A binder for this site on a pancrustacean thioredoxin must cover a chemically mixed surface. The tryptophan of the redox motif lies near an aspartate, a patch of nonpolar side chains and a loop whose backbone offers hydrogen bonds. The binder here is a nanobody, mutated in successive variants, each compared with the best so far, the working design. All structures and binding effects described are computed, not measured in a laboratory.

Target sequence: MGAVRVINDDGQFHGEMSNAGTKLVVVDFTATWCGPCQRIAPVFEQLSVKYLNAVFLKVDVDKYAETAAGQGVSAMPTFIFYRNRTRLGLCQGADPSGLTHVRGFV

Starting nanobody: QVQLVESGGGLVQAGGSLRLSCAASGSIADAKATGWYRQAPGKQRELVAAISSKGFLAYADSVKGRFTLSRDNAKNTVYLQMNSLKPEDTAVYYCNVRYYVDYWGQGTQVTVSS

Predicted structure:
């Protein structure tokens, strides 16, 4: 029960970026085999319901490797923050403190 | 069936380094993920480091910056370079190759003394 949108194709990723307008977009680059990714996923879900004026996306790097590589992702989990299709910053790893940056960007 | 042969474990002082190797009897290039897990006494087995077939990496937060996973697909071998070792890294380290099912090595003991 969260507001996280799971990306189902590369076009959807770009569409979400275009449709966000001036909203913050936070993208969770993840994989099903990544234990640290699964451990932090509930925190990402909690943020998605707390910050309804931001867009939270989830991208499986194994299914969408070209999209992930195009955004500079090499390790999981990686969270990238965007506004107006411009990267504001990123955090890597399963440390919830990195995700507190959502408050500062909204 | 895939057999995994681990090597490189042992006893080392804190701050030291070890390099673990895992040779697979089958192709690791086709695996969904390949890497290392560890289990300390009384704890659950946890991911240390893994790499996907497409080269994406995952590390446990506790080892980031200290451990480096690499692979040689031609030799079907995965390596874990462990630097700046701490006593809390003491565990049995297991090689894992994941297809639809997991294949596991027998484990190699790493003991880090203070």
């Amino acid at each position: 029960m969260g507001a996280v949108r799971v990306i189902n194709d590369d076009g959807q990723f770009h569409g979400e970026m275009s449709n966000a307008g001036t909203k913050l977009v936070v993208v969770d680059f993840t994989a099903t085999w990544c234990g640290p990714c699964q451990r932090i996923a509930p925190v990402f879900e909690q943020l998605s319901v707390k910050y309804l004026n931001a867009v939270f996306l989830k991208v499986d790097v194994d299914k969408y490797a070209e999209t992930a590589a195009g955004q500079g992702v090499s390790a999981m989990p990686t969270f990238i923050f965007y506004r107006n299709r411009t990267r504001l910053g990123l955090c890597q790893g399963a440390d919830p403190s990195g995700l507190t940056h959502v408050r500062g960007f909204v | 069936q895939v057999q995994l042969v681990e090597s490189g474990g042992g006893l080392v002082q804190a701050g030291g380094s070890l390099r673990l190797s895992c040779a697979a009897s089958g192709s690791i290039a086709d695996a969904k993920a390949t890497g290392w897990y560890r289990q300390a006494p009384g704890k659950q087995r946890e991911l240390v480091a893994a790499i996907s077939s497409k080269g994406f990496l995952a590390y446990a937060d506790s080892v980031k910056g200290r451990f480096t996973l690499s692979r040689d697909n031609a030799k079907n071998t995965v390596y874990l370079q462990m630097n700046s070792l701490k006593p809390e890294d003491t565990a049995v380290y297991y090689c894992n190759v994941r297809y639809y099912v997991d294949y596991w090595g027998q484990g190699t003991q790493v003991t880090v003394s203070s």

Numbering is sequential along each chain and follows no antibody convention. Initially, side chains from all three of the nanobody's binding loops, CDR1 to CDR3, meet the target's Trp33, while CDR2 also reaches the nonpolar patch and the loop from Val73 to Met76.

## Variant 1: position 32

Mutating lysine 32 to isoleucine in CDR1 is predicted to be inconsequential. The lysine hydrogen-bonds to the target's Thr32 and rests against Trp33, whereas isoleucine only grazes Trp33 and Asp62. These lysine contacts therefore seem dispensable, and the starting sequence remains the working design.

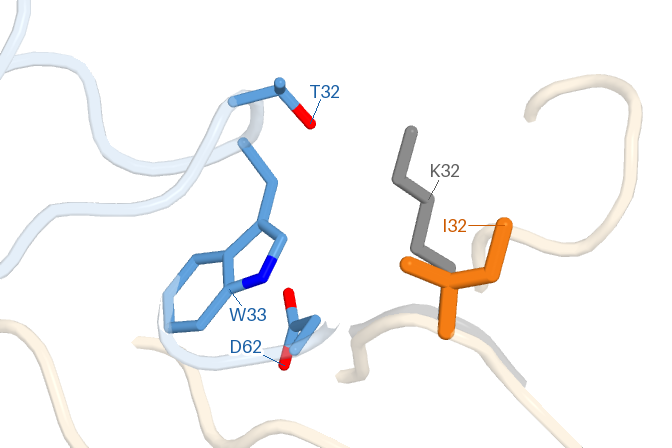
Lysine 32 to isoleucine near the target's Thr32, Trp33 and Asp62, with the old side chain gray, the new one orange and target residues blue. In every panel, a dashed line is a polar contact in that particular model; the text follows the consensus of the predictions, so the two can differ.

## Variant 2: positions 52 and 56

The binder bearing serine 52 to aspartate and phenylalanine 56 to tyrosine, both in CDR2, is predicted to bind far worse. The serine lies against the target's Trp33, and the phenylalanine among Val61, Ala65, Ala68, Val73, Ser74 and Met76. The variant has no reliable modelled position. A carboxylate near the target's Asp62 or a hydroxyl in the nonpolar patch could each be responsible.

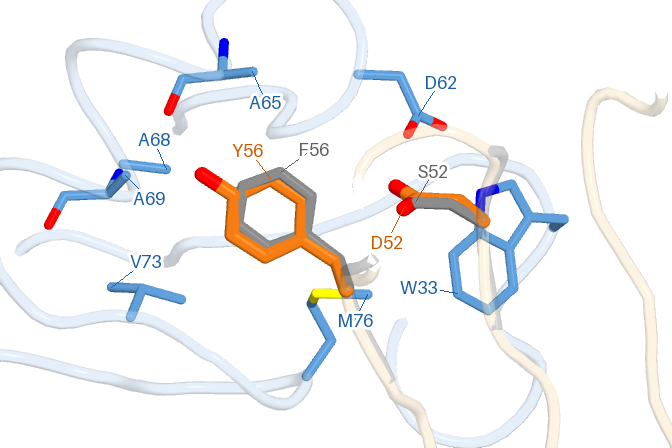
Serine 52 to aspartate and phenylalanine 56 to tyrosine, overlaid on the earlier pose with the target's Trp33, Asp62, Ala65 and Met76.

## Variant 3: position 56

The phenylalanine 56 to valine mutation severely compromises predicted affinity, leaving the binder's placement uncertain. Valine is also hydrophobic, but probably too short to span the patch from the target's Val61 to Met76 as the ring does.

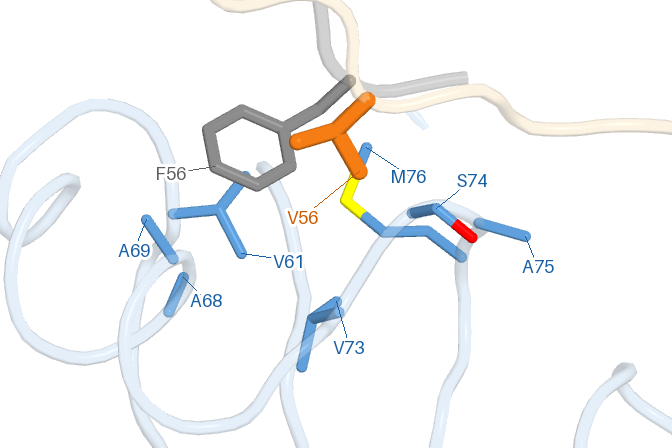
Phenylalanine 56 to valine beside the target's Val61, Ala68, Val73 and Met76.

## Variant 4: positions 32 and 52

Combining lysine 32 to isoleucine with serine 52 to arginine is computed to be highly detrimental. Both original residues touch the target's Trp33, and no dependable complex emerges without them. Since the isoleucine alone is tolerated, suspicion falls on the arginine, which may be too long for the serine's space.

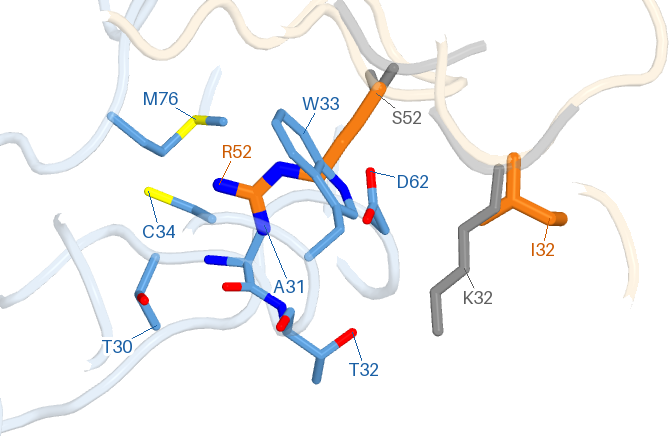
Lysine 32 to isoleucine and serine 52 to arginine, overlaid on the earlier pose with the target's Thr32, Trp33 and Asp62.

## Variant 5: position 54

With lysine 54 to tryptophan in CDR2, the binder is expected to hold the target far less well. The lysine leans on the target's helical Ala65, and the variant cannot be placed with confidence. A rigid indole may suit this spot less than a flexible cation near the target's Asp62 and Glu66.

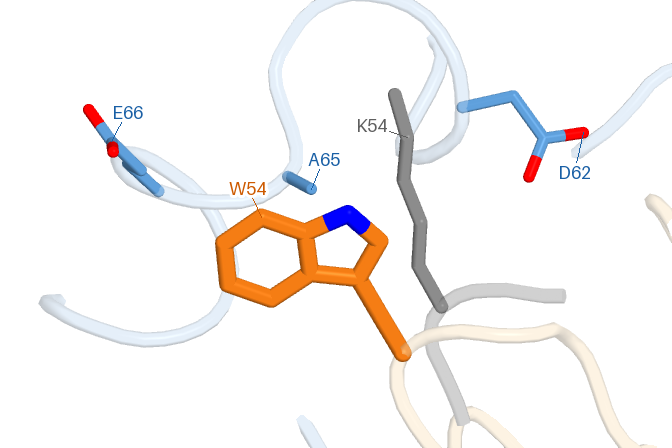
Lysine 54 to tryptophan beside the target's Asp62, Ala65 and Glu66.

## Variant 6: positions 50 and 58

Together, alanine 50 to tryptophan and alanine 58 to phenylalanine sharply reduce predicted affinity. Both CDR2 alanines touch the target's Trp33, and Ala58 also meets Cys34. No convincing arrangement results, plausibly because there is too little room for rings, although this variant cannot apportion the effect.

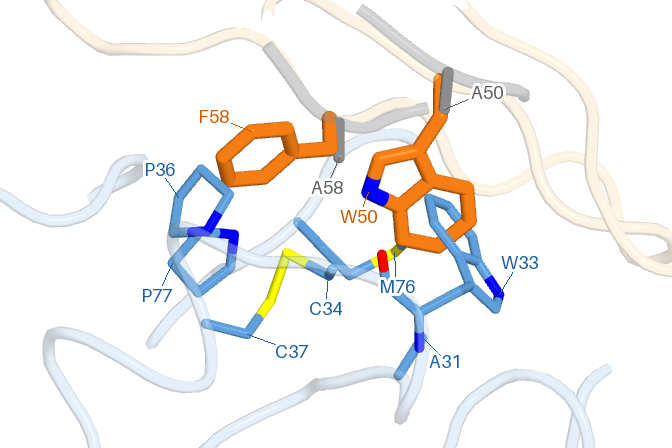
Alanine 50 to tryptophan and alanine 58 to phenylalanine, overlaid on the earlier pose with the target's Trp33, Cys34, Pro36 and Met76.

## Variant 7: position 58

The alanine 58 to proline variant proves strongly detrimental in the prediction. Alanine's fit against the target's Trp33 and Cys34 gives way to an unresolved interface. Proline removes an amide hydrogen and constrains the backbone, which could distort the neighbouring Leu57 where it hydrogen-bonds to the target.

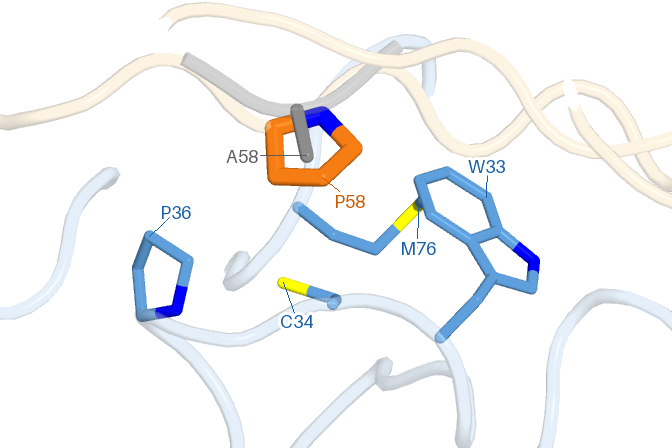
Alanine 58 to proline, overlaid on the earlier pose with the target's Trp33, Cys34, Pro36 and Met76.

## Variant 8: position 50

The binder bearing only alanine 50 to tryptophan is modelled as binding far worse, again without a trustworthy position. This mutation alone could account for the result of variant 6. The alanine's methyl group probably leaves space for the target's Trp33 that a second indole would fill.

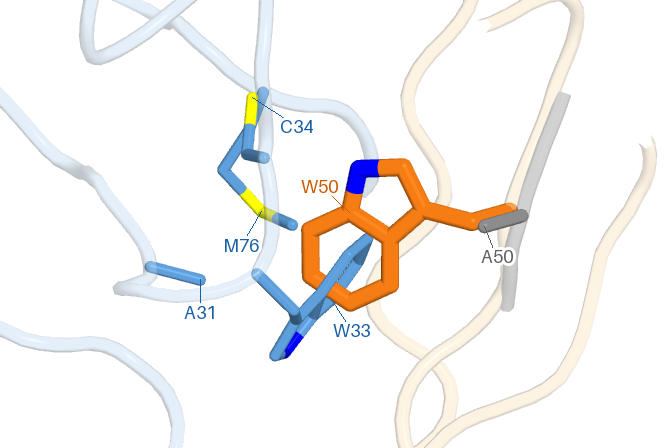
Alanine 50 to tryptophan, overlaid on the earlier pose with the target's Ala31, Trp33, Cys34 and Met76.

## Variant 9: position 57

The leucine 57 to tyrosine mutation in CDR2 boosts predicted affinity. Both residues form backbone hydrogen bonds with the backbone of the target's Ser74 and Met76, but tyrosine also lies against Ser74 and Ala75. The binder's Ala58 now reaches Met76 as well. The flat ring appears to add packing while preserving the backbone pairing, and this variant becomes the working design.

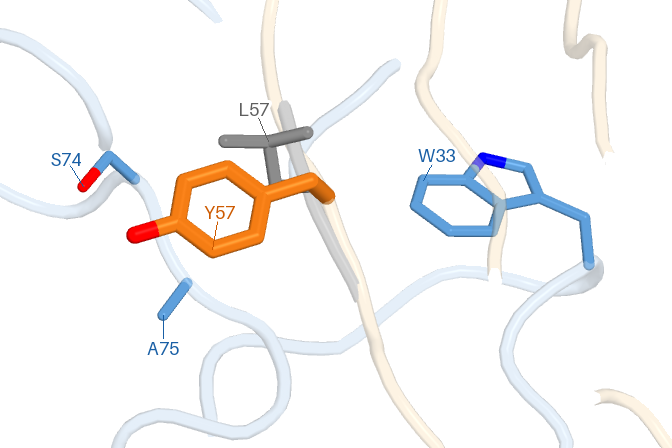
Leucine 57 to tyrosine with the target's Trp33, Ser74 and Ala75.

## Variant 10: position 99

Changing tyrosine 99 to lysine in CDR3 makes little computed difference. Neither side chain keeps a persistent contact with the target, which probably explains the indifference to both shape and charge. The tyrosine is retained.

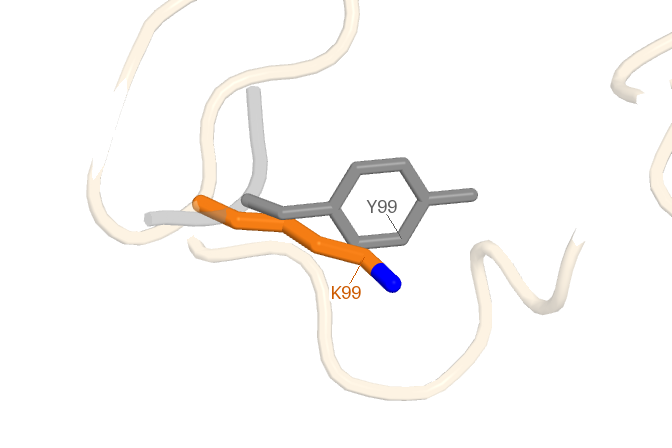
Tyrosine 99 to lysine, with no target residue near enough to draw.

## Variant 11: position 58

The binder carrying alanine 58 to arginine is expected to bind far more weakly than the working design. Alanine sits against the target's Trp33, Cys34 and Met76, whereas the variant finds no well-defined position. A long, charged side chain probably cannot fit among these largely nonpolar neighbours.

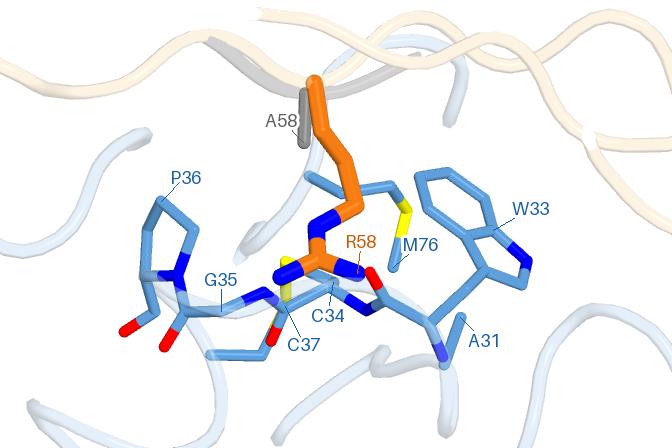
Alanine 58 to arginine, overlaid on the earlier pose with the target's Trp33, Cys34, Pro36 and Met76.

## Variant 12: position 55

The glycine 55 to glutamate mutation in CDR2 spares predicted affinity. Either residue only brushes the target's Ser74, so the added carboxylate presumably faces solvent. The mutation is not carried forward.

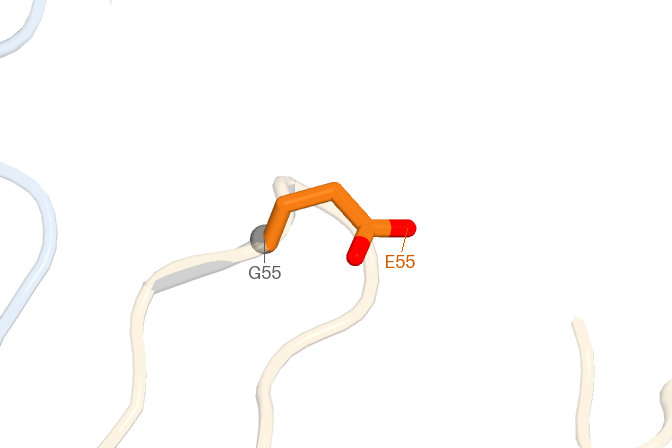
Glycine 55 to glutamate, with no target residue close enough to show.

## Variant 13: position 98

Mutating arginine 98 to lysine in CDR3 is predicted to be beneficial. Both side chains rest against the target's Trp33 and carry a positive charge, so the contacts do not explain the gain. Lysine joins Tyr57 in the working design.

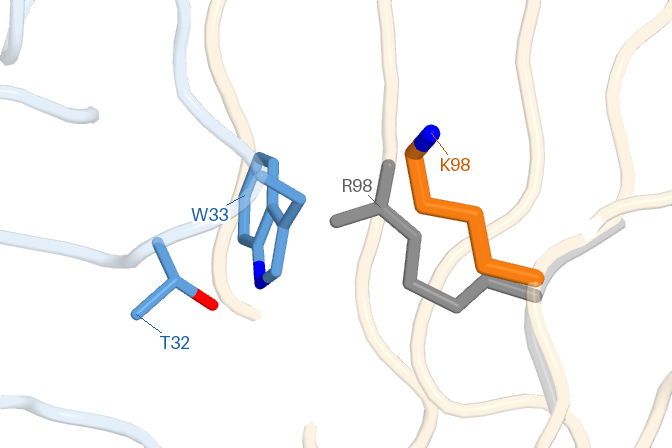
Arginine 98 to lysine beside the target's Thr32 and Trp33.

## Variant 14: position 34

The binder bearing threonine 34 to proline in CDR1 is predicted to bind about as well as the working design. Neither residue steadily touches the target, yet contacts shift elsewhere. The binder's Ser52 leaves Trp33, Phe56 leaves Ser74, and Lys54 loses a hydrogen bond that it makes to the Asp62 backbone in the working design. These losses seem to cost little overall, and the mutation is set aside.

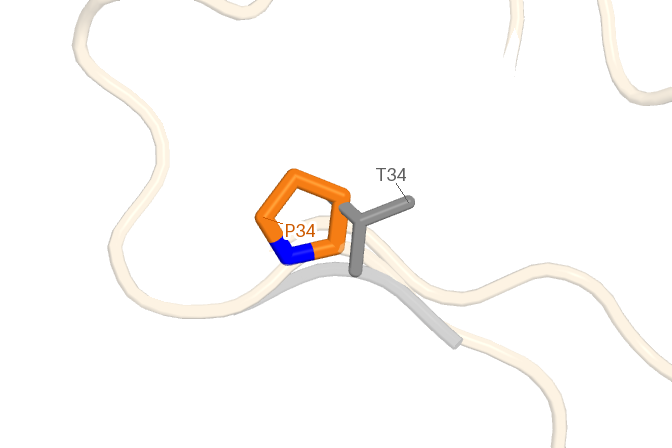
Threonine 34 to proline, with no target residue within drawing range.

## Variant 15: position 56

The phenylalanine 56 to tryptophan mutation greatly lowers predicted affinity. The indole keeps the phenylalanine's partners, reaches the target's Trp33 and hydrogen-bonds to the Val73 backbone, while the binder's Lys54 loses its bond to Asp62. The contacts alone do not explain so large a decline, though the bigger ring may fit with strain. Added contacts evidently need not improve a design.

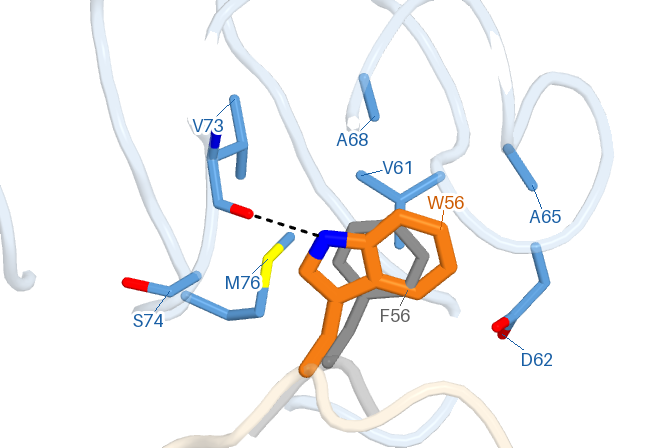
Phenylalanine 56 to tryptophan among the target's Val61, Ala65, Ala68, Val73 and Met76.

## Variant 16: positions 56 and 57

Pairing phenylalanine 56 to serine with tyrosine 57 to phenylalanine is computed to be very damaging. The original pair covers the nonpolar patch and the target's Ser74 to Met76, and the variant has no credible bound arrangement. Given the result with valine, losing the ring at 56 is the likelier cause, but neither mutation is tested alone.

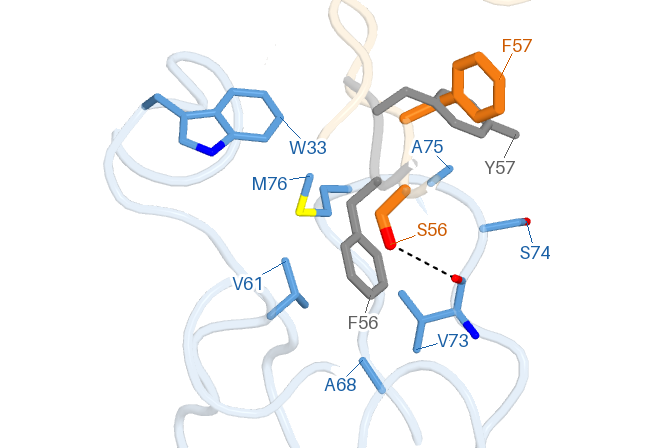
Phenylalanine 56 to serine and tyrosine 57 to phenylalanine near the target's Val61, Val73, Ser74, Ala75 and Met76.

## Variant 17: positions 34 and 52

The binder bearing threonine 34 to proline and serine 52 to asparagine is predicted to bind better than the working design. Asparagine keeps the serine's contact with the target's Trp33 and adds a hydrogen bond to Asp62, while proline makes no lasting contact. The binder's Phe56 gains Ala69, although Ala58 and Lys98 leave Trp33 and Lys54 loses its bond to the Asp62 backbone.

Because proline alone is neutral, the gain probably comes from asparagine, perhaps with the proline's help. Its compact amide can donate a hydrogen bond to a carboxylate without aspartate's charge or arginine's bulk. Both mutations enter the working design.

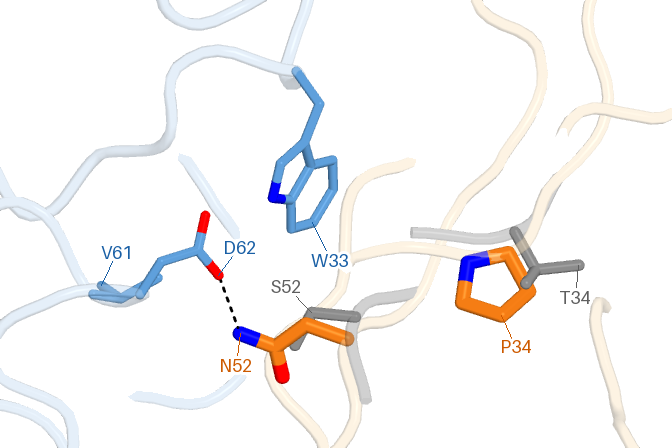
Serine 52 to asparagine and threonine 34 to proline, shown with the target's Trp33, Val61 and Asp62.

## Variant 18: positions 32 and 57

Lysine 32 to isoleucine together with tyrosine 57 to leucine compromises predicted affinity. Isoleucine only skims the target's Trp33, where lysine packs. Leucine preserves the backbone hydrogen bonds but gives up the ring's contacts with Ser74 and Ala75, and the binder's Ala58 trades Met76 for Trp33. This largely reverses variant 9, suggesting that the lost tyrosine matters more than the previously tolerated isoleucine.

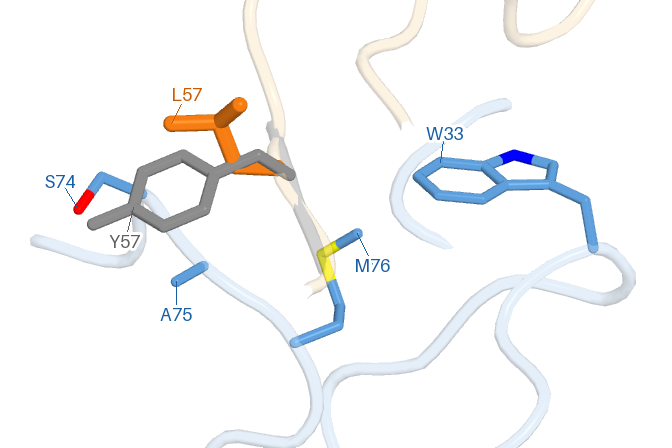
Tyrosine 57 to leucine with the target's Trp33, Ser74, Ala75 and Met76.

## Variant 19: position 50

The alanine 50 to tyrosine variant is strongly detrimental in the prediction and cannot be positioned reliably. As with tryptophan, an aromatic ring probably crowds the target's Trp33 where a methyl group fits. The working design keeps its alanine.

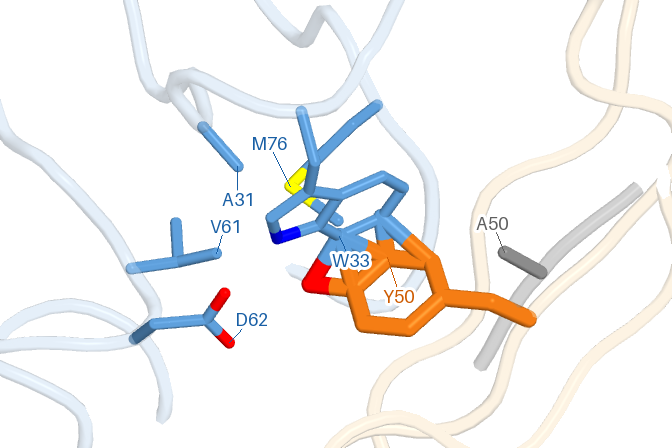
Alanine 50 to tyrosine near the target's Ala31, Trp33, Val61, Asp62 and Met76.

## What the predictions favor

The best design is variant 17, which carries threonine 34 to proline, serine 52 to asparagine, leucine 57 to tyrosine and arginine 98 to lysine. It is predicted to bind far better than the starting nanobody, with a confidently modelled interface.

Final nanobody: QVQLVESGGGLVQAGGSLRLSCAASGSIADAKAPGWYRQAPGKQRELVAAINSKGFYAYADSVKGRFTLSRDNAKNTVYLQMNSLKPEDTAVYYCNVKYYVDYWGQGTQVTVSS

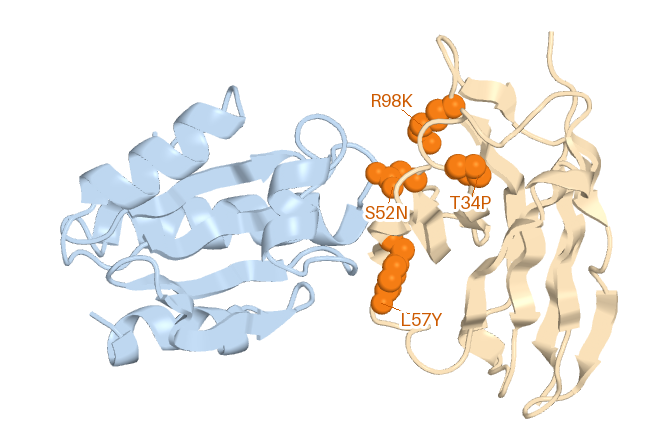
The final complex, with the target pale blue, the binder pale orange and side chains that differ from the start as orange spheres.

CDR2 carries most of the modelled interface, supported by the binder's Lys32 and Ala33 against Trp33 and its framework Leu47 against Cys34. The predictions favor phenylalanine at 56 to fill the nonpolar patch, tyrosine at 57 to cover the target's Ser74 and Ala75 alongside the backbone hydrogen bonds, and asparagine at 52, tested only with Pro34, to engage Asp62. They also favor small alanines at 50 and 58, lysine at 54 and, for reasons the contacts leave open, lysine at 98. Positions 32, 55 and 99 tolerate the substitutions tried.

The predictions disfavor aromatic bulk at 50, tryptophan at 54, proline or arginine at 58, and a smaller or larger side chain at 56. Charged residues at 52 also appear unsuitable, although that evidence comes only from double mutants.